Editing a nanobody against Methanopyrus kandleri archease

A loop tyrosine marked the site on the target, the protein archease from Methanopyrus kandleri, lying among hydrophobic side chains with several acidic residues nearby. The binder was a nanobody. All structures here were computed, and every effect on binding is a prediction drawn from them, not a measurement.

Target sequence: MPWEEIEHTADAAFRVWADTPEDLLVEAAKALFDLITDLDAVEPEEEVEIEAEGGDLVELLHDWLEEIHFRHEIDGMLFSDFEVKELKKEEGWKVRGVARGEPYDPDRHPFHTEVKAVTYHNMKVEREDGRWVAEYVVDL

Starting binder sequence: QLQLVESGGGLVQAGGSMRLSCAASGTIRGYVMGWHRQAPGKQRELVAKIENTHTEYDDSVKGRFTISRDNTKNTVYLQMNSLKVEDTAVYYCAAQRIFRPDIVYWGQGTQVTVSS

Structure prediction before any mutation:
Amino acid sequence: MPWEEIEHTADAAFRVWADTPEDLLVEAAKALFDLITDLDAVEPEEEVEIEAEGGDLVELLHDWLEEIHFRHEIDGMLFSDFEVKELKKEEGWKVRGVARGEPYDPDRHPFHTEVKAVTYHNMKVEREDGRWVAEYVVDL
Amino acid sequence: QLQLVESGGGLVQAGGSMRLSCAASGTIRGYVMGWHRQAPGKQRELVAKIENTHTEYDDSVKGRFTISRDNTKNTVYLQMNSLKVEDTAVYYCAAQRIFRPDIVYWGQGTQVTVSS
């Protein structure tokens, strides 16, 4: 898997890598929901449109993850599949994509942890050794 | 914040039926919606709750009461059949966040009085 959880005190932290910024956003979202649930347990039956933006890639990544997390909370859904439909760089970054999943079902879906927020704390997006790499922290 | 307004309470004879409604100020999809009741001199107790399609009932109302929801109207209902005098209480609507269960919103309540 192109992500791993790294050790942190009372929070969870991730390092994510991918060949493109689009795939980086996808893998970052997968890492978040693998913490929350088991991705394999969630059927990607319903599609939710996600739009996000930022002045740089760090702001974009944060807005992308926060919008997905918000939709999870407000719609009572778990997500297991993510797709970037369009990623544009103009004066800032804009992304349009989808999150796919289904309503939470306590009989079928493990729920490992509550994520309270996606933070900017130590958030990074960089090129390393020909790949895109991100690190981010969530409050538990 | 989610605001909840109950309606439909009143006086009914034992054996009768009554339907309560709870209108929410926003989407209810991300909530476990519930009805609680508090009889004079008693603690508030859960009557019924609904999370998506899963329902749960207190044993004292099972088979007589039905909770349902309409997500397009952001409304939850409690259909109460075969009412008994011991069902007399103030009925409260509650909304508990599915993924933040320490966050609960309450309505102001509606009185249900069942006379013999």

Residues are numbered sequentially along each chain, not by an antibody scheme. That tyrosine, target Tyr104, accepted a backbone hydrogen bond from binder Asn52 in CDR2 and lay against Ile98 and Phe99 in CDR3. Phe99 also touched target His72, Gly76, Met77, Leu78 and Phe111. In CDR1, binder Gly30 made a main-chain hydrogen bond with target Ile74. Binder Arg29, Arg97 and Arg100 formed salt bridges with target Glu46, Glu73 and Glu114, respectively, and binder Asp102 also sat near Glu114. Each design was made from the best one so far, called the template, and compared with it.

Design 1 combined Asn52→Met and His54→Phe in CDR2 with Ile98→Tyr in CDR3, and its predicted effect on binding was entered as strongly unfavorable. Binder Asn52 and Ile98 had both engaged target Tyr104, while His54 had no consistent partner. The edited binder could not be placed reliably. Losing the hydrogen-bonding amide or crowding Tyr104 might have been responsible, but the edits were not separated.

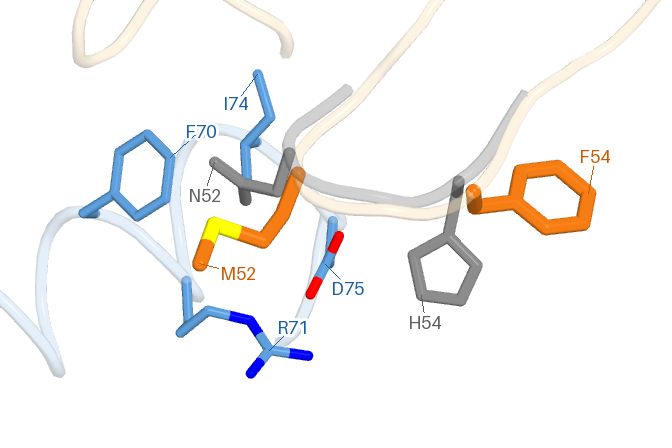
Asn52→Met and His54→Phe with the old binder overlaid on the new pose, showing old side chains in gray, new ones in orange, and target Phe70, Arg71, Ile74 and Asp75 in blue. Each close-up shows one of several predicted models, with close polar atoms joined by dashes; the text counts only contacts that most of the models share.

Given Ile103→Val in CDR3, design 2 was expected to bind about as well as the template. Neither side chain made lasting contact with the target. Elsewhere, binder Glu51 and His54 reached target Pro106, and His54 hydrogen-bonded to target Asp107, but Asn52 lost its bond to Tyr104. These shifts may have cancelled out, and the edit was not kept.

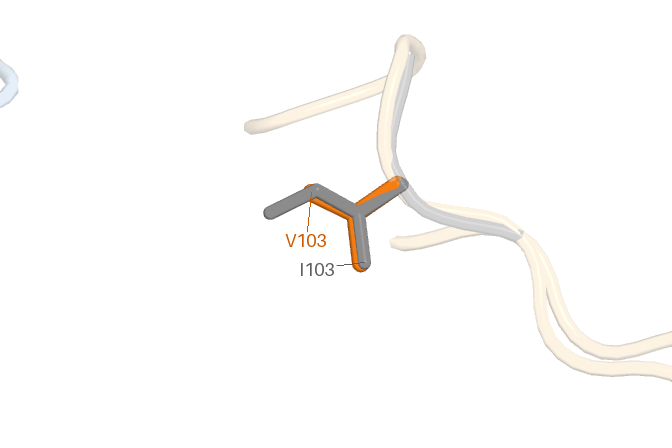
Ile103→Val, with no target residue near enough to be drawn.

In design 3, Glu51→Gln and Thr53→Glu in CDR2, together with Arg97→Leu in CDR3, made the binder bind better in the prediction. Position 51 went from grazing target Tyr104 and Pro106 to grazing only Tyr104, and position 53 stayed out of contact. Leu97 merely brushed target Glu73, where arginine had made a salt bridge. The contacts did not explain the gain, and no single edit could be credited. All three were carried into the new template.

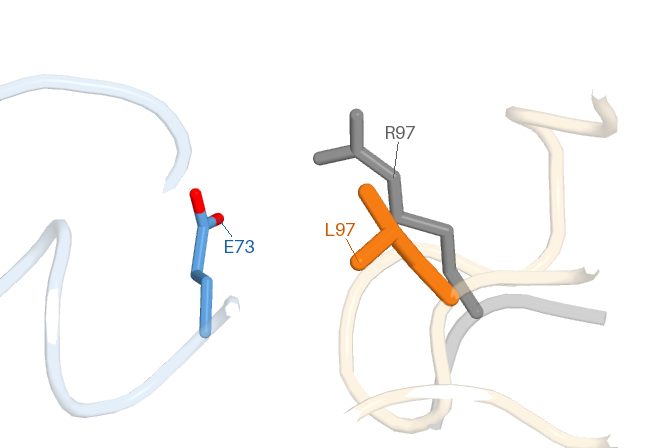
Arg97→Leu beside target Glu73.

Design 4 carried Val32→Ile in CDR1 with Gln96→Glu and Asp102→Ser in CDR3, and its predicted affinity was classed as essentially unaltered. Positions 32 and 96 had no regular partner before or after. Serine removed the negative charge near target Glu114, while binder His54 gained contacts with target Asp105 and Pro106, and Phe99 with Glu73. The new acid at 96 might have offset any relief. The template was retained.

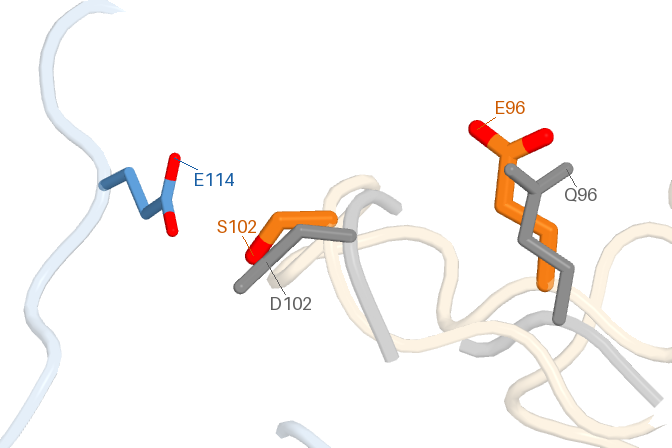
Asp102→Ser and Gln96→Glu with target Glu114.

Once the binder acquired Gly30→Leu in design 5, the complex was predicted to be far less stable. Glycine had joined the CDR1 backbone to that of target Ile74, and with leucine no dependable arrangement emerged. Glycine allows close approach and backbone angles that other residues resist, either of which this hydrogen bond may have required.

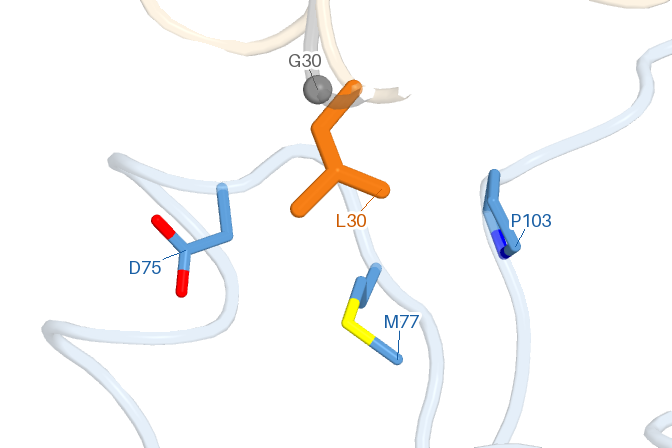
Gly30→Leu with target Asp75, Met77 and Pro103, the old binder overlaid on the new pose.

Design 6 set Phe99→Trp against the target, and the prediction was strongly unfavorable. The phenyl ring had occupied the pocket formed by target His72, Gly76, Met77, Leu78, Tyr104 and Phe111. With tryptophan, the binder's position became uncertain. The larger indole probably did not fit, although it preserved aromatic character.

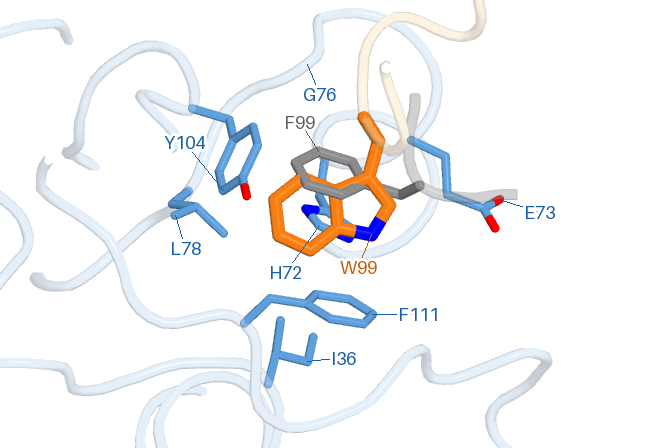
Phe99→Trp among target residues including His72, Leu78, Tyr104 and Phe111.

The entry for design 7, Arg100→Asn in CDR3, listed its computed effect on binding as unfavorable. Arginine had paired with target Glu73 and Glu114 while lying along the latter. Asparagine still touched Glu114 but formed no salt bridge, and binder Phe99 traded target Met77 for Glu73. A short, neutral amide apparently offered too little to replace the arginine's interactions.

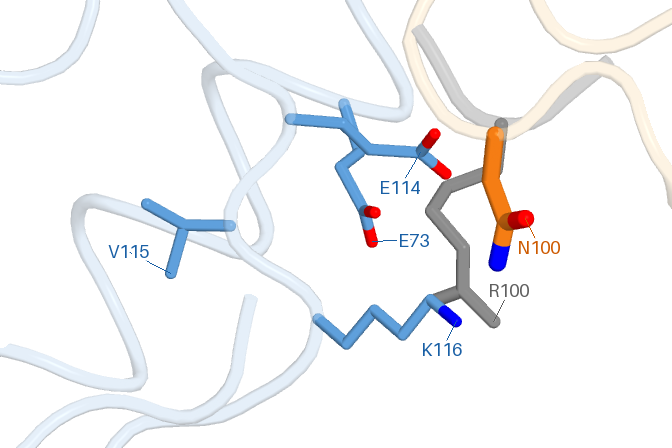
Arg100→Asn with target Glu73, Glu114, Val115 and Lys116.

Given Phe99→His, design 8 was expected to bind far worse. Phenylalanine had been seated between target Leu78, Tyr104, Phe111 and their neighbors, whereas the histidine variant found no convincing placement. Histidine is also a flat ring, but it is smaller and more polar, which likely suited this largely hydrophobic pocket poorly.

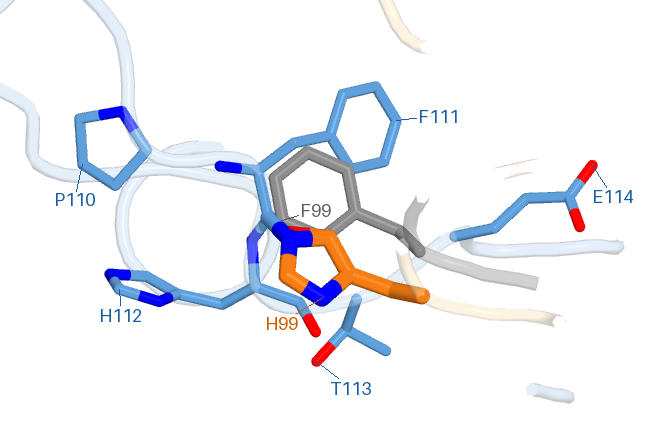
Phe99→His with target Pro110 through Glu114, the old binder overlaid on the new pose.

In design 9, Gln51→Ala, Asp102→Ser and Ile103→Val left predicted binding about where it was. Alanine gave up a faint touch on target Tyr104, serine skimmed target Glu114 without repelling it, and position 103 remained uninvolved. Binder Arg29 switched its salt bridge from target Glu46 to Asp75, and Arg100 touched Glu73 without pairing with it. Binder His54 gained target Pro106 while Thr27 lost Ile74. None of the edits was kept.

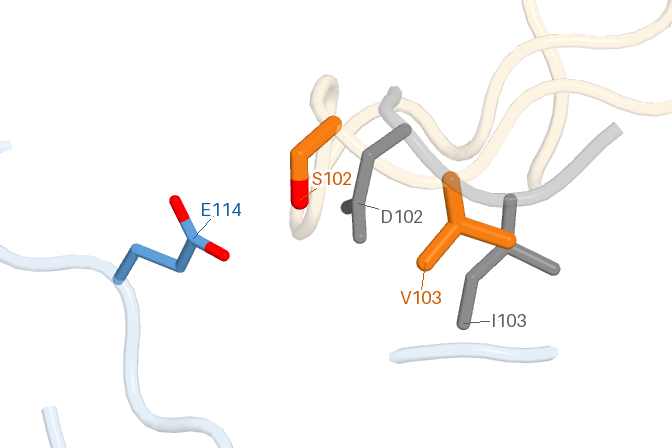
Asp102→Ser and Ile103→Val with target Glu114.

For design 10, Arg100→Tyr, modelled affinity was classed as roughly unaltered. The salt bridges disappeared, but tyrosine rested against target Glu114 and Lys116 and hydrogen-bonded to the backbone of Val115 and Lys116. Set beside asparagine, this suggested that positive charge was dispensable if a long side chain supplied other packing and polar contacts. The template kept arginine.

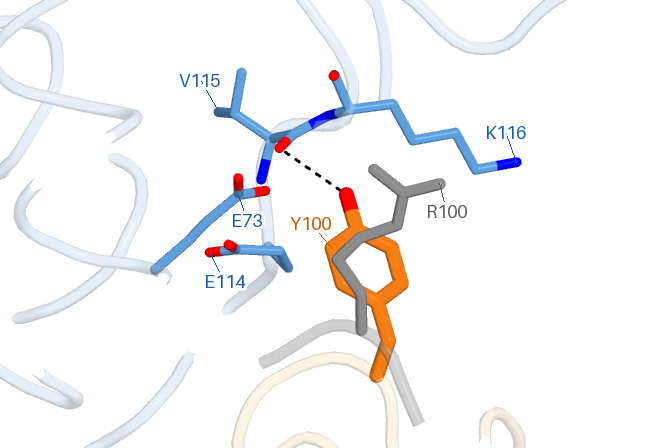
Arg100→Tyr with target Glu73, Glu114, Val115 and Lys116.

When the binder acquired His54→Tyr, Ile98→Leu and Arg100→Asn in design 11, the complex was predicted to be less stable. Position 54 still had no steady partner, and Leu98 preserved the contact with target Tyr104. Asn100 again lacked the salt bridges to target Glu73 and Glu114, and a new one between binder Asp102 and target Lys116 did not rescue the design. Judging from design 7, Arg100→Asn could have accounted for the decline.

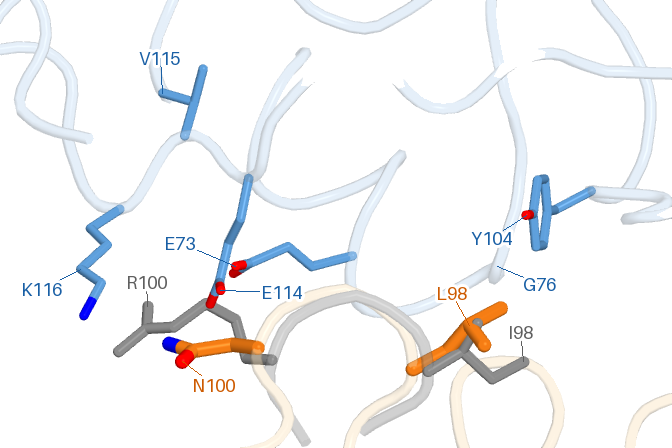
Arg100→Asn and Ile98→Leu with target residues including Glu73, Tyr104, Glu114 and Lys116.

Design 12 tested Arg29→Ala in CDR1 against the target, with an unfavorable prediction. Alanine stayed against target Asp75 but lost the salt bridge to Glu46. CDR3 contacts shifted too: binder Arg100 left target Glu114 for the backbone of Lys116, Pro101 met Glu114, and Asp102 came near another acid, target Glu7. The cost could have been local or could have come from this wider rearrangement.

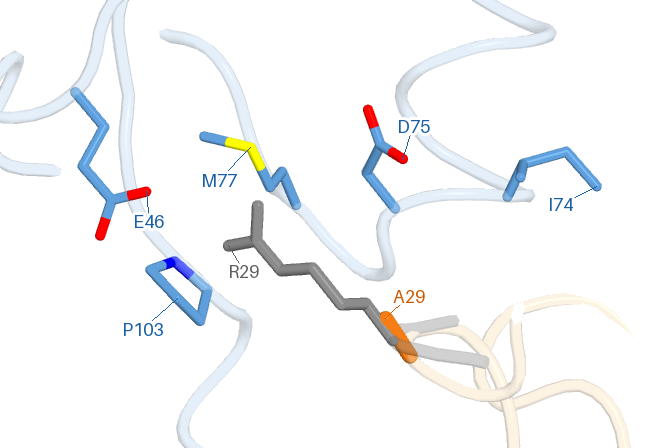
Arg29→Ala with target Glu46, Ile74, Asp75, Met77 and Pro103.

The entry for design 13, Arg29→Asn, listed its predicted effect on binding as negligible. Asparagine likewise kept target Asp75 and lost Glu46, so that salt bridge alone could not explain the alanine result. A few peripheral contacts lapsed, including binder Arg100 with target Glu73, but Arg100 held on to Glu114, which may have been the difference. Arg29 stayed in the template.

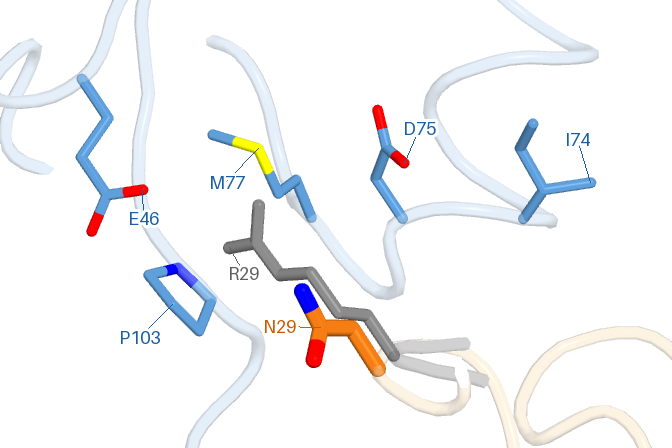
Arg29→Asn with target Glu46, Ile74, Asp75, Met77 and Pro103.

Given Phe99→Lys, design 14 was expected to bind much more weakly. The ring's contacts with target Tyr104, Phe111 and the rest of the pocket gave way to an unreliable model of the complex. Lysine has no flat face, and burying its charged tip among these residues would presumably have been costly despite the acids nearby.

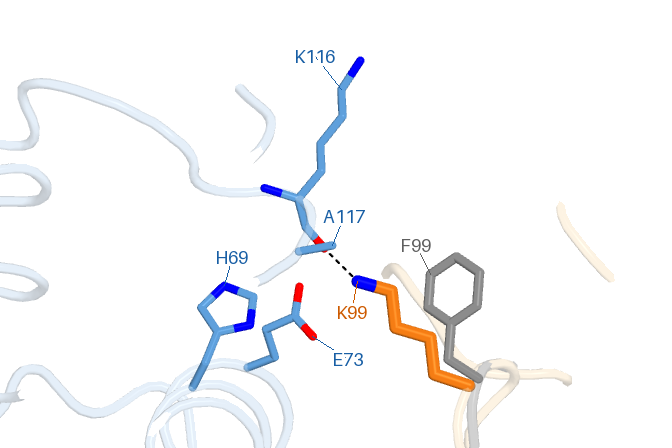
Phe99→Lys with target His69, Glu73, Lys116 and Ala117, the old binder overlaid on the new pose.

In design 15, Gln51→Ile made predicted binding slightly better. Glutamine had only grazed target Tyr104, whereas isoleucine settled against Pro106. Binder His54 also met Pro106 and hydrogen-bonded to target Asp107. A branched hydrocarbon plausibly suited the nonpolar proline ring, which alanine had not reached in design 9. This became the template.

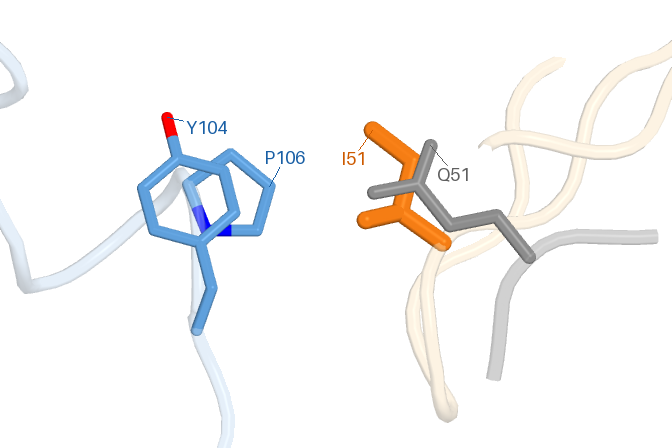
Gln51→Ile with target Tyr104 and Pro106.

For design 16, Phe99→Leu, computed affinity was classed as severely compromised. Where phenylalanine had contacted the target from His72 across to Phe111, leucine yielded no trustworthy binding geometry. Hydrophobicity alone therefore seemed insufficient, and the pocket probably needed the size and flatness of a phenyl ring as well.

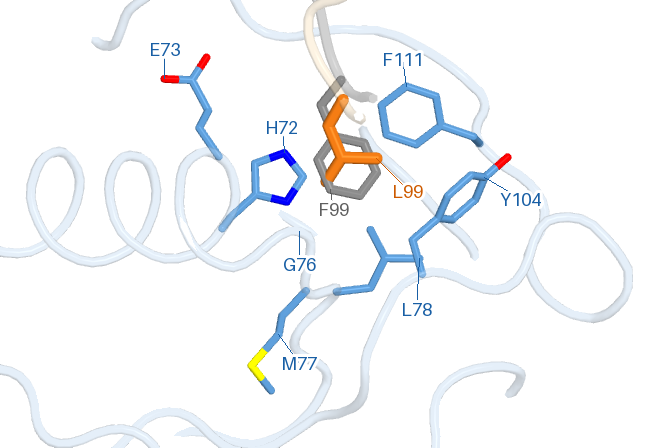
Phe99→Leu among target residues including His72, Met77, Leu78, Tyr104 and Phe111.

After the binder acquired Gly30→Phe, His54→Asn and Phe99→Asn in design 17, the complex was predicted to be much less stable. The old residues had engaged, in turn, the backbone of target Ile74, the loop at Pro106 and Asp107, and the hydrophobic pocket. The new model was too uncertain to assign contacts. Single edits at 30 and 99 had already fared badly, so little could be learned about position 54.

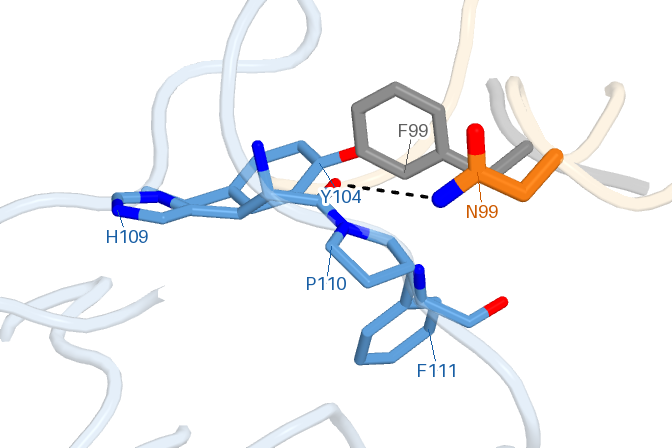
Phe99→Asn with target Tyr104, His109, Pro110 and Phe111, the old binder overlaid on the new pose.

Design 18 set Asp102→Asn against the target, and the prediction was favorable. Aspartate had held a negative charge near target Glu114, while the similarly shaped, neutral asparagine made no persistent contact. Relief of repulsion was a plausible reason. Serine had also removed the charge in designs 4 and 9 without a gain, so either its companion edits masked the benefit or asparagine suited the loop better. The edit joined the template.

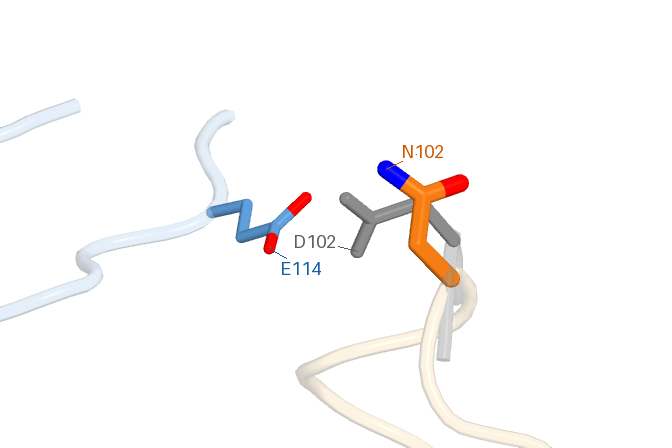
Asp102→Asn near target Glu114.

The entry for design 19, Leu97→Arg, listed its expected effect on binding as close to null. Leucine had no steady contact in this template. The restored arginine only brushed target Glu73 and Ile74, without recovering its salt bridge, and binder Arg29 stopped resting against target Asp75. Position 97 seemed to matter little in this background, and leucine stayed.

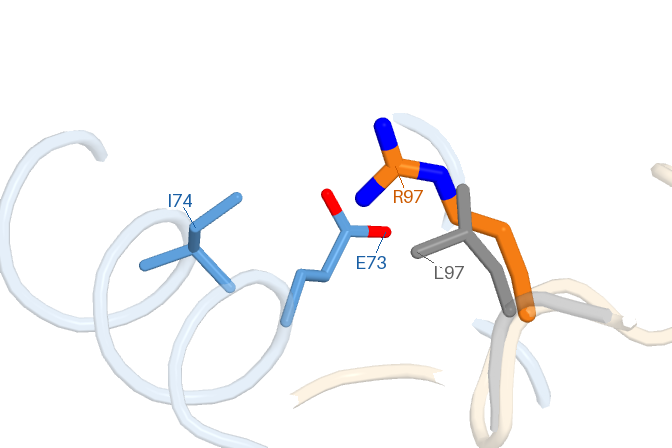
Leu97→Arg with target Glu73 and Ile74.

The best binder overall was design 18, which differed from the start by Glu51→Ile, Thr53→Glu, Arg97→Leu and Asp102→Asn. It was predicted to bind far better than the starting nanobody, although its interface was modelled with only moderate confidence.

Final binder sequence: QLQLVESGGGLVQAGGSMRLSCAASGTIRGYVMGWHRQAPGKQRELVAKIINEHTEYDDSVKGRFTISRDNTKNTVYLQMNSLKVEDTAVYYCAAQLIFRPNIVYWGQGTQVTVSS

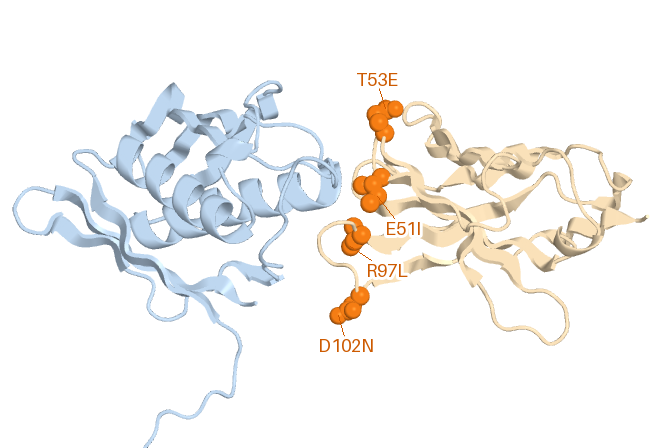
The whole final complex, with the target in pale blue, the binder in pale orange and the side chains that differ from the start as orange spheres.

Above all, the predictions favored phenylalanine at binder position 99, in the pocket lined by target His72, Gly76, Met77, Leu78, Tyr104 and Phe111, and glycine at 30, against the backbone of target Ile74. Around target Tyr104, the best design retained Ile98 for packing and Asn52 for a backbone hydrogen bond, though neither was tested alone. Isoleucine at 51 helped slightly, lying on target Tyr104 and Pro106 in the final model, with binder His54 reaching Pro106 and Asp107.

Along the acidic rim, the predictions favored a long side chain able to pack and make polar contacts at binder position 100, either arginine or tyrosine, and a neutral asparagine at 102. Position 29 accepted arginine or asparagine, and 97 accepted leucine or arginine. They argued against larger, more polar or aliphatic replacements for Phe99, bulk at 30, asparagine at 100, alanine at 29, and an acid at 102 facing target Glu114.